# Engineering a nanobody against ribonuclease HII

The target, a bacterial ribonuclease HII, has the sequence: MLASRKRDNTKVIAGVDEAGRGSLLGPVVAAAVIMDNALLARPDIRDSKSIGPSARERVFEFIYRNATSISVGVVSHRFIDRYNILNASLEAMKKAVLGLFPQPELVLVDGIHKIPLSIPQECIKKGDKLNKLISAASIVAKVYRDRIMLAYHNDYPVYNLAKNKGYPTKEHLRMLREHGPCSLHRYTFKGVRVNGQAH

The binder, a nanobody (VHH), starts from the sequence: EVQLVESGGGVVQPGGSLRLSCAASGSNFILLNMYWYRQAAGIERELIATINLVGFARYVDSVKGRFTISRDNSENTMYLQMNSLRAEDTGLYYCAADTGDTEAPPLYWGQGTLVTVSS

The site on the target includes a strand running from T68 to V74, the loop residues A67, S76 and F101, and helical residues such as Y64, E91, K95, Y144, I148, Y152 and D155. Residues are numbered sequentially along each chain, not by an antibody scheme.

All structures here are predicted, and each outcome comes from comparing computed interfaces rather than from measurement. Each design is made from, and judged against, the best one so far, called the reference. The first reference is the starting nanobody, which cannot be placed on the target with confidence.

## Design 1: D101M and E103T

In the CDR3 double mutant D101M/E103T, predicted target binding is diminished. The mutations remove two negative charges from the loop, but neither this design nor the reference has a reliable pose, so contacts cannot explain the loss. Neither mutation is kept.

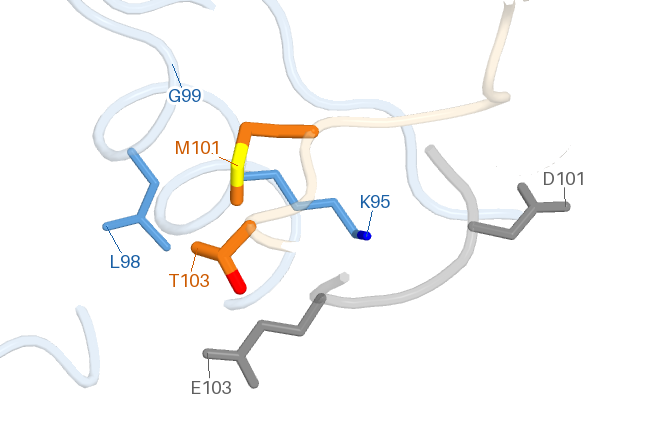
D101M and E103T, with the old binder laid onto the new pose, showing old side chains in gray, new ones in orange and target residues K95, L98 and G99 in blue. In every panel, a dashed line is a polar contact in that particular model; the text goes by what most predictions agree on, which may be fewer bonds.

## Design 2: L53E

What L53E produces is weaker predicted binding to the target. A hydrophobic CDR2 side chain becomes a carboxylate, which is generally costly to bury, although without a dependable pose the cause stays unknown. The binder retains L53.

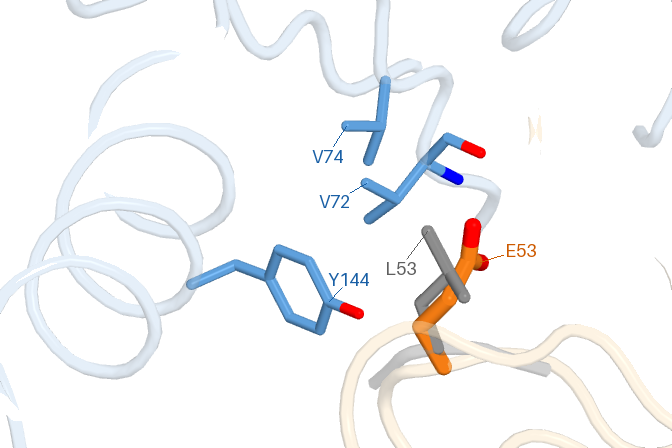
L53E, shown with target residues V72, V74 and Y144.

## Design 3: R58Y

Against the reference, the R58Y variant loses on predicted affinity. A flexible, positively charged CDR2 side chain gives way to a neutral aromatic ring. The placement is uncertain both before and after, so no contact can be blamed, and the starting sequence remains the reference.

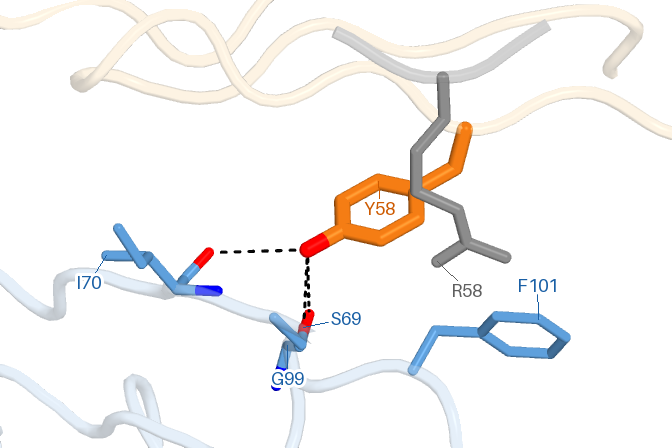
R58Y, shown with target residues S69, I70, G99 and F101.

## Design 4: I30L and E103D

For this binder, I30L with E103D is predicted to help binding, and a credible pose emerges. In CDR1, L30 rests against target Y144, R147 and I148 and makes a backbone hydrogen bond to Y144. In CDR3, D103 lies near target E91, a like charge.

Leucine branches farther from the backbone than isoleucine and may fit this helix better, but the two mutations cannot be credited separately. Both pass into the new reference.

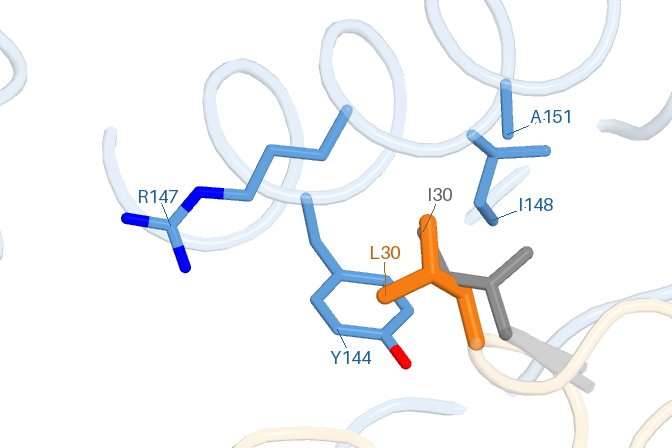
I30L, shown with target residues Y144, R147, I148 and A151.

## Design 5: G55K and D101G

For the G55K/D101G variant, the computed affinity declines sharply. In the reference, G55 of CDR2 makes a backbone hydrogen bond to target Y64, and D101 of CDR3 leans on target V74. The variant has no reliable pose. Lysine may crowd the first loop, or glycine may loosen the second. Both mutations are discarded.

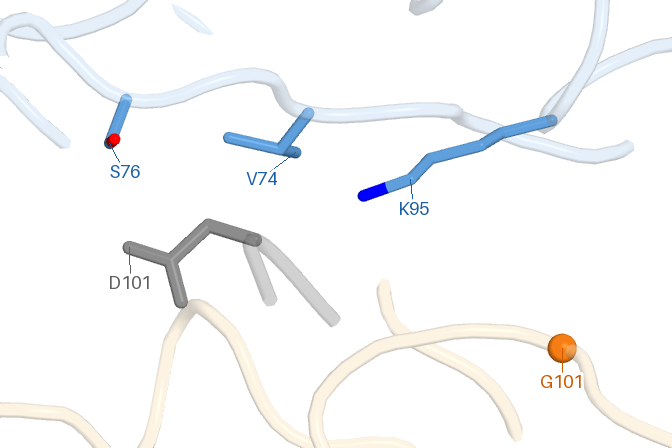
D101G, with the variant laid onto the earlier design's pose, beside target residues V74, S76 and K95.

## Design 6: F56Y

In the prediction, the F56Y variant looks like a worse binder than the reference. F56 of CDR2 sits against target S69, whereas tyrosine only grazes target L2, I70 and F101. Binder L31 also loses its contact with target V74. The added hydroxyl, which needs room and a polar partner, may displace the ring. F56 stays.

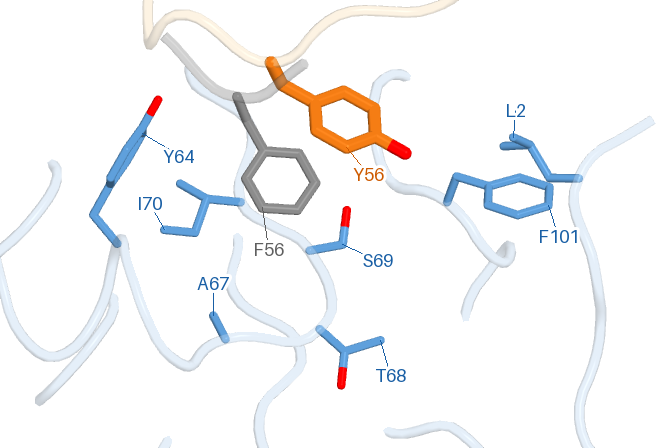
F56Y, shown with target residues including L2, Y64, S69, I70 and F101.

## Design 7: G55Q

In mutant G55Q, predicted target binding is greatly diminished. The reference's backbone hydrogen bond from G55 to target Y64 can no longer be assessed, because the whole pose becomes uncertain. Glutamine alone thus echoes the lysine-bearing design 5, suggesting that this position lacks room for a long side chain or needs glycine's backbone freedom. G55 is retained.

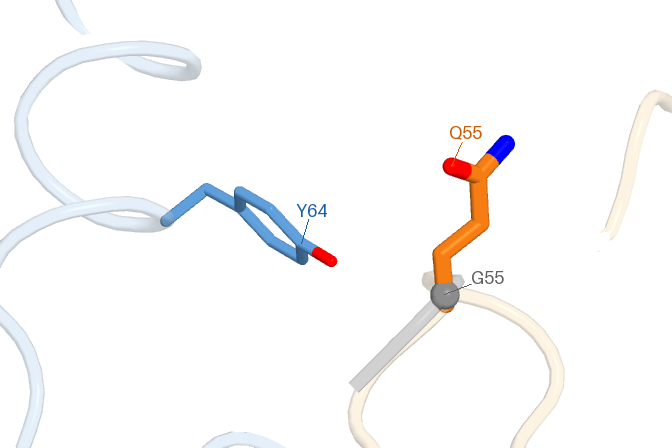
G55Q, shown with target residue Y64.

## Design 8: V54A and D103E

Together, V54A and D103E produce much weaker modelled binding. V54 of CDR2 nestles among target I70, V72 and Y144, while D103 of CDR3 is near target E91. After mutation, no placement is trustworthy. Alanine may underfill the hydrophobic patch, but the return to glutamate could also contribute. The reference is unchanged.

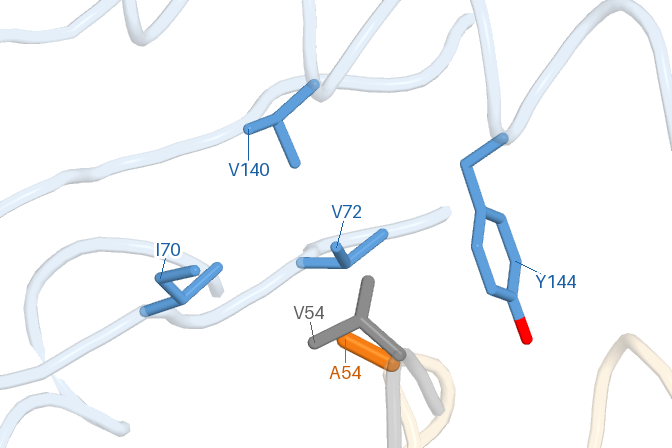
V54A, shown with target residues I70, V72, V140 and Y144.

## Design 9: N28Y

Against the reference, the N28Y variant wins on predicted affinity by a wide margin. N28 of CDR1 contacts only target Y152. Tyrosine keeps that contact, extends across target A151 and D155, and forms a hydrogen bond to D155.

The gain plausibly reflects tyrosine's two features: a broad ring to cover the helix surface and a hydroxyl suited to a carboxylate. This design becomes the reference.

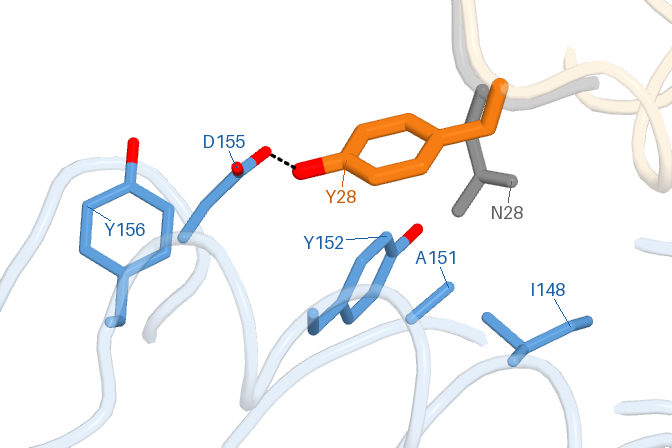
N28Y, shown with target residues including A151, Y152 and D155.

## Design 10: V54A and Y59T

For this binder, V54A with Y59T is expected to hinder binding severely. Of these CDR2 residues, V54 contacts target I70 and V72 in the reference, while Y59 has no consistent partner. The variant cannot be placed reliably. Two large losses now share V54A, which casts suspicion on the smaller side chain, although neither design isolates it. Neither mutation is kept.

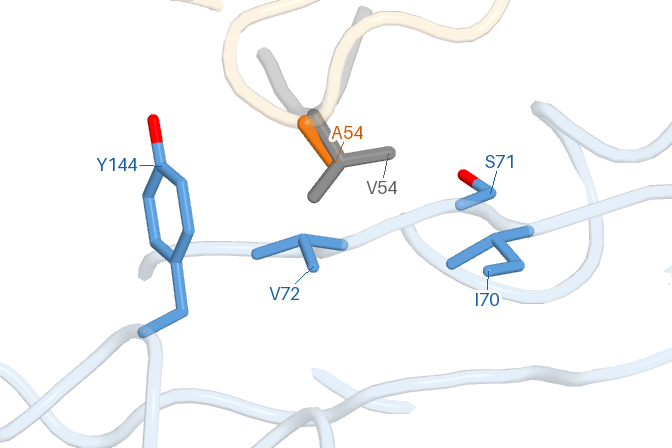
V54A, with the variant laid onto the earlier design's pose, beside target residues I70, S71, V72 and Y144.

## Design 11: Y28I and L53P

For the Y28I/L53P variant, the predicted affinity declines steeply, and the pose becomes uncertain. In the reference, binder Y28 engages target A151, Y152 and D155, while binder L53 meets target Y144 through packing and a backbone hydrogen bond. Isoleucine lacks the ring and hydroxyl; proline restricts the backbone and removes its amide hydrogen. Either could matter, and both are dropped.

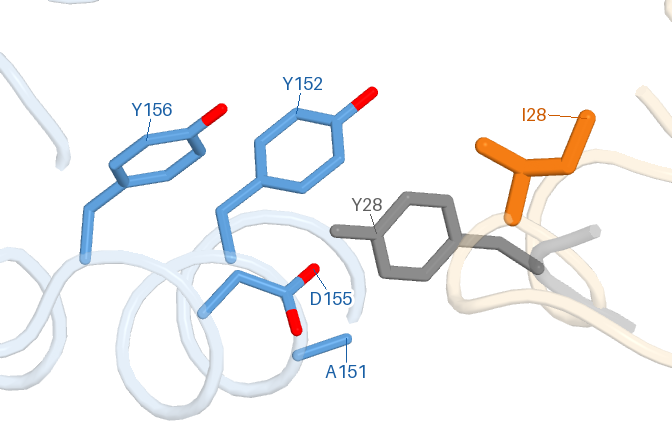
Y28I, shown with target residues A151, Y152, D155 and Y156.

## Design 12: L30V and D101L

As modelled, the L30V/D101L variant looks like a far worse binder than the reference. Binder L30 reaches target Y144, R147 and I148, but valine touches only I148 and loses the backbone hydrogen bond to Y144. Binder L31 also leaves target V74. In CDR3, L101 keeps the aspartate's contact with target V74 and adds S76.

The lost contacts point toward valine being too short, though D101L may share the blame. The reference stands.

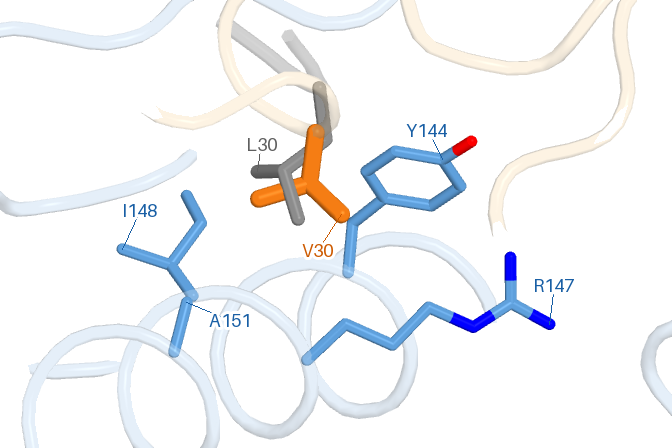
L30V, shown with target residues Y144, R147, I148 and A151.

## Design 13: L30Y

In mutant L30Y, computed target binding is greatly diminished. Leucine fits against target Y144, R147 and I148, whereas tyrosine leaves the binder without a dependable pose. The ring is probably too bulky here. Alongside the isoleucine and valine variants, this suggests that shape matters as well as hydrophobicity. L30 stays.

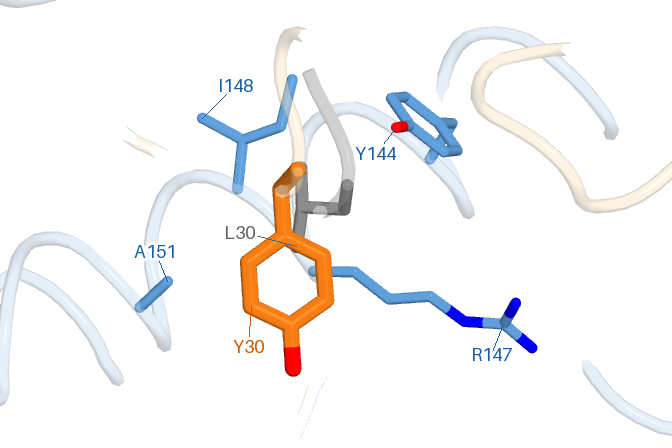
L30Y, shown with target residues Y144, R147, I148 and A151.

## Design 14: Y28I

What Y28I produces on its own is weaker predicted binding. Isoleucine still touches target A151 and Y152 but loses both the packing and the hydrogen bond at D155, supporting the value of tyrosine's reach.

Elsewhere, binder L31 and D101 leave target V74, and binder G55 loses its bond to target Y64. A new salt bridge from binder D101 to target R78, and contact between binder T102 and target F79, do not compensate. Y28 is retained. The milder loss than in design 11 implies that L53P does additional harm there.

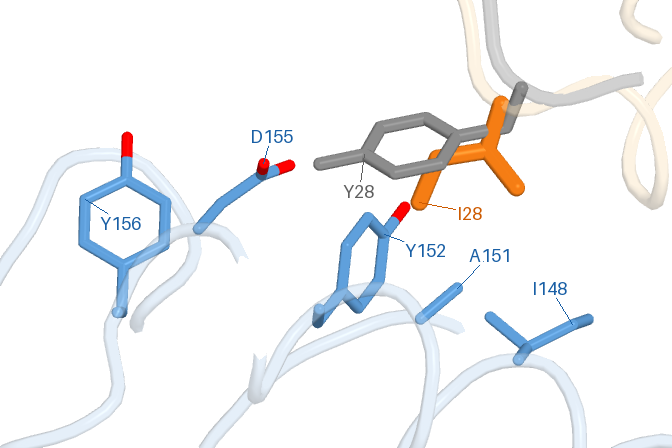
Y28I, shown with target residues including I148, A151, Y152 and D155.

## Design 15: R58S

Against the reference, the R58S variant loses heavily on predicted affinity. R58 of CDR2 lies against target F101, while serine finds no lasting contact. Binder D101 also loses target V74. Arginine's long chain and flat guanidinium group suit an aromatic partner, and since tyrosine also loses in design 3, size alone seems insufficient. R58 stays.

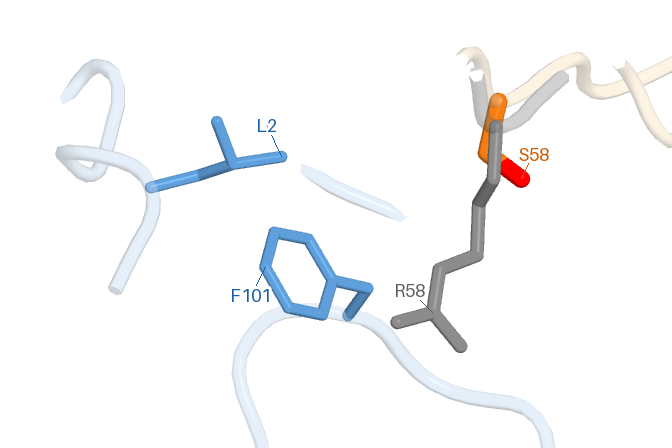
R58S, shown with target residues L2 and F101.

## Design 16: Y28G and G100D

For this binder, Y28G with G100D is predicted to hinder binding strongly, and no reliable pose remains. Glycine removes the ring that covers target A151, Y152 and D155. Aspartate adds bulk and charge in CDR3, where G100 makes a backbone hydrogen bond to target K95. Their effects cannot be separated, and neither is carried forward.

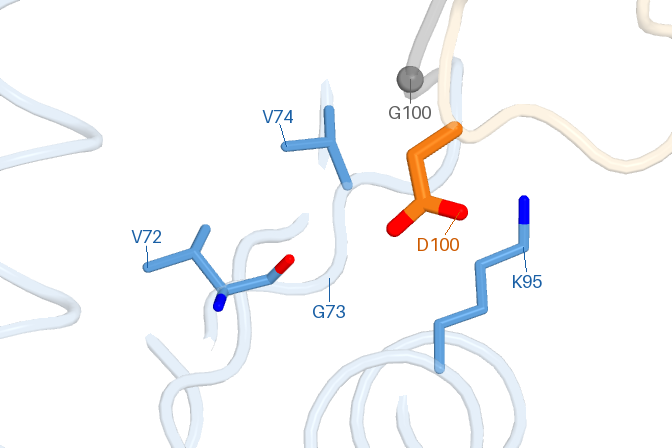
G100D, shown with target residues V72, G73, V74 and K95.

## Design 17: Y28E and Y59M

For the Y28E/Y59M variant, the modelled affinity declines markedly. Where binder Y28 hydrogen-bonds to target D155, glutamate brings a like charge. Binder D101 also loses target V74, and binder D103 moves away from target E91. Binder position 59 has no steady contact in either form, so repulsion and lost packing at position 28 are the likelier, though unproven, cause. The reference is unchanged.

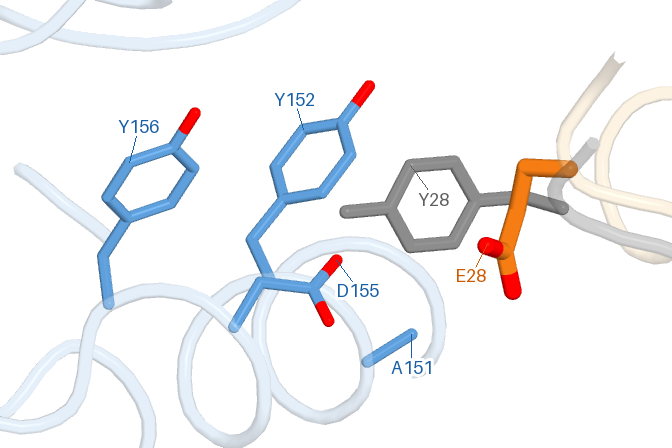
Y28E, shown with target residues A151, Y152, D155 and Y156.

## Design 18: G100A

In the prediction, the G100A variant looks like a far better binder than the reference. G100 of CDR3 makes a backbone hydrogen bond to target K95, whereas alanine only brushes target V74 and K95. Binder G55 also loses its bond to target Y64. These contacts do not explain the gain; one possibility is that alanine stiffens the loop in a useful shape. G100A is kept.

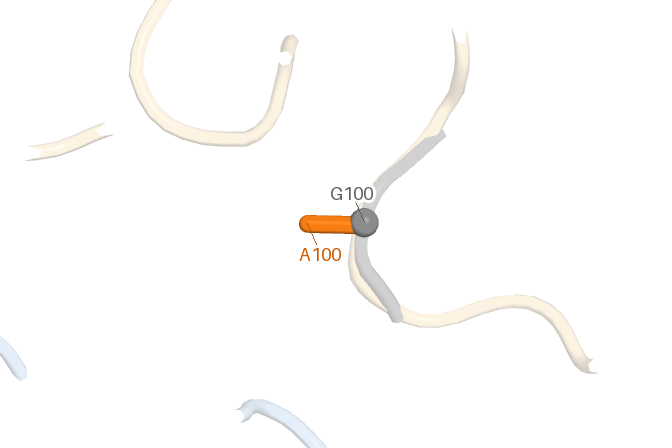
G100A, with no target residue near enough to be drawn.

## The final design and what the target favors

The best design overall is design 18, which carries N28Y, I30L, G100A and E103D. It has a confidently modelled interface and is predicted to bind far better than the starting nanobody.

Its sequence is: EVQLVESGGGVVQPGGSLRLSCAASGSYFLLLNMYWYRQAAGIERELIATINLVGFARYVDSVKGRFTISRDNSENTMYLQMNSLRAEDTGLYYCAADTADTDAPPLYWGQGTLVTVSS

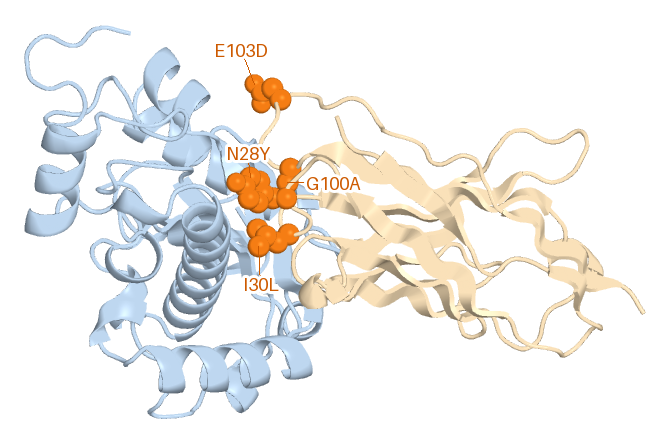
The final complex, with the target in pale blue, the binder in pale orange and side chains that differ from the start as orange spheres.

The predictions favor a largely hydrophobic interface carried by CDR1 and CDR2. In CDR1, they prefer tyrosine at position 28, covering target A151 and Y152 and hydrogen-bonding to D155. Leucine suits position 30, against target Y144 and I148, while binder L31 bridges target V74 and I148.

In CDR2, they favor the aliphatic L53 and V54 on the patch formed by target I70, V72 and Y144, followed by glycine at position 55. Phenylalanine at 56 lies along target Y64, A67, S69 and I70, and arginine at 58 meets target F101. Binder N52 hydrogen-bonds to the backbone of target I70, although, like L31, it is never varied.

In CDR3, alanine is preferred to glycine at position 100. Binder D101 rests on target V74, and binder D103 forms a salt bridge with target K95 despite the nearby E91; neither aspartate is tested alone.

The predictions argue most directly against isoleucine at binder position 28, tyrosine at 30 or 56, glutamate at 53, a long side chain at 55, and serine or tyrosine at 58. Paired mutations add more tentative warnings against glycine or a negative charge at 28, proline at 53, and smaller side chains at 30 or 54.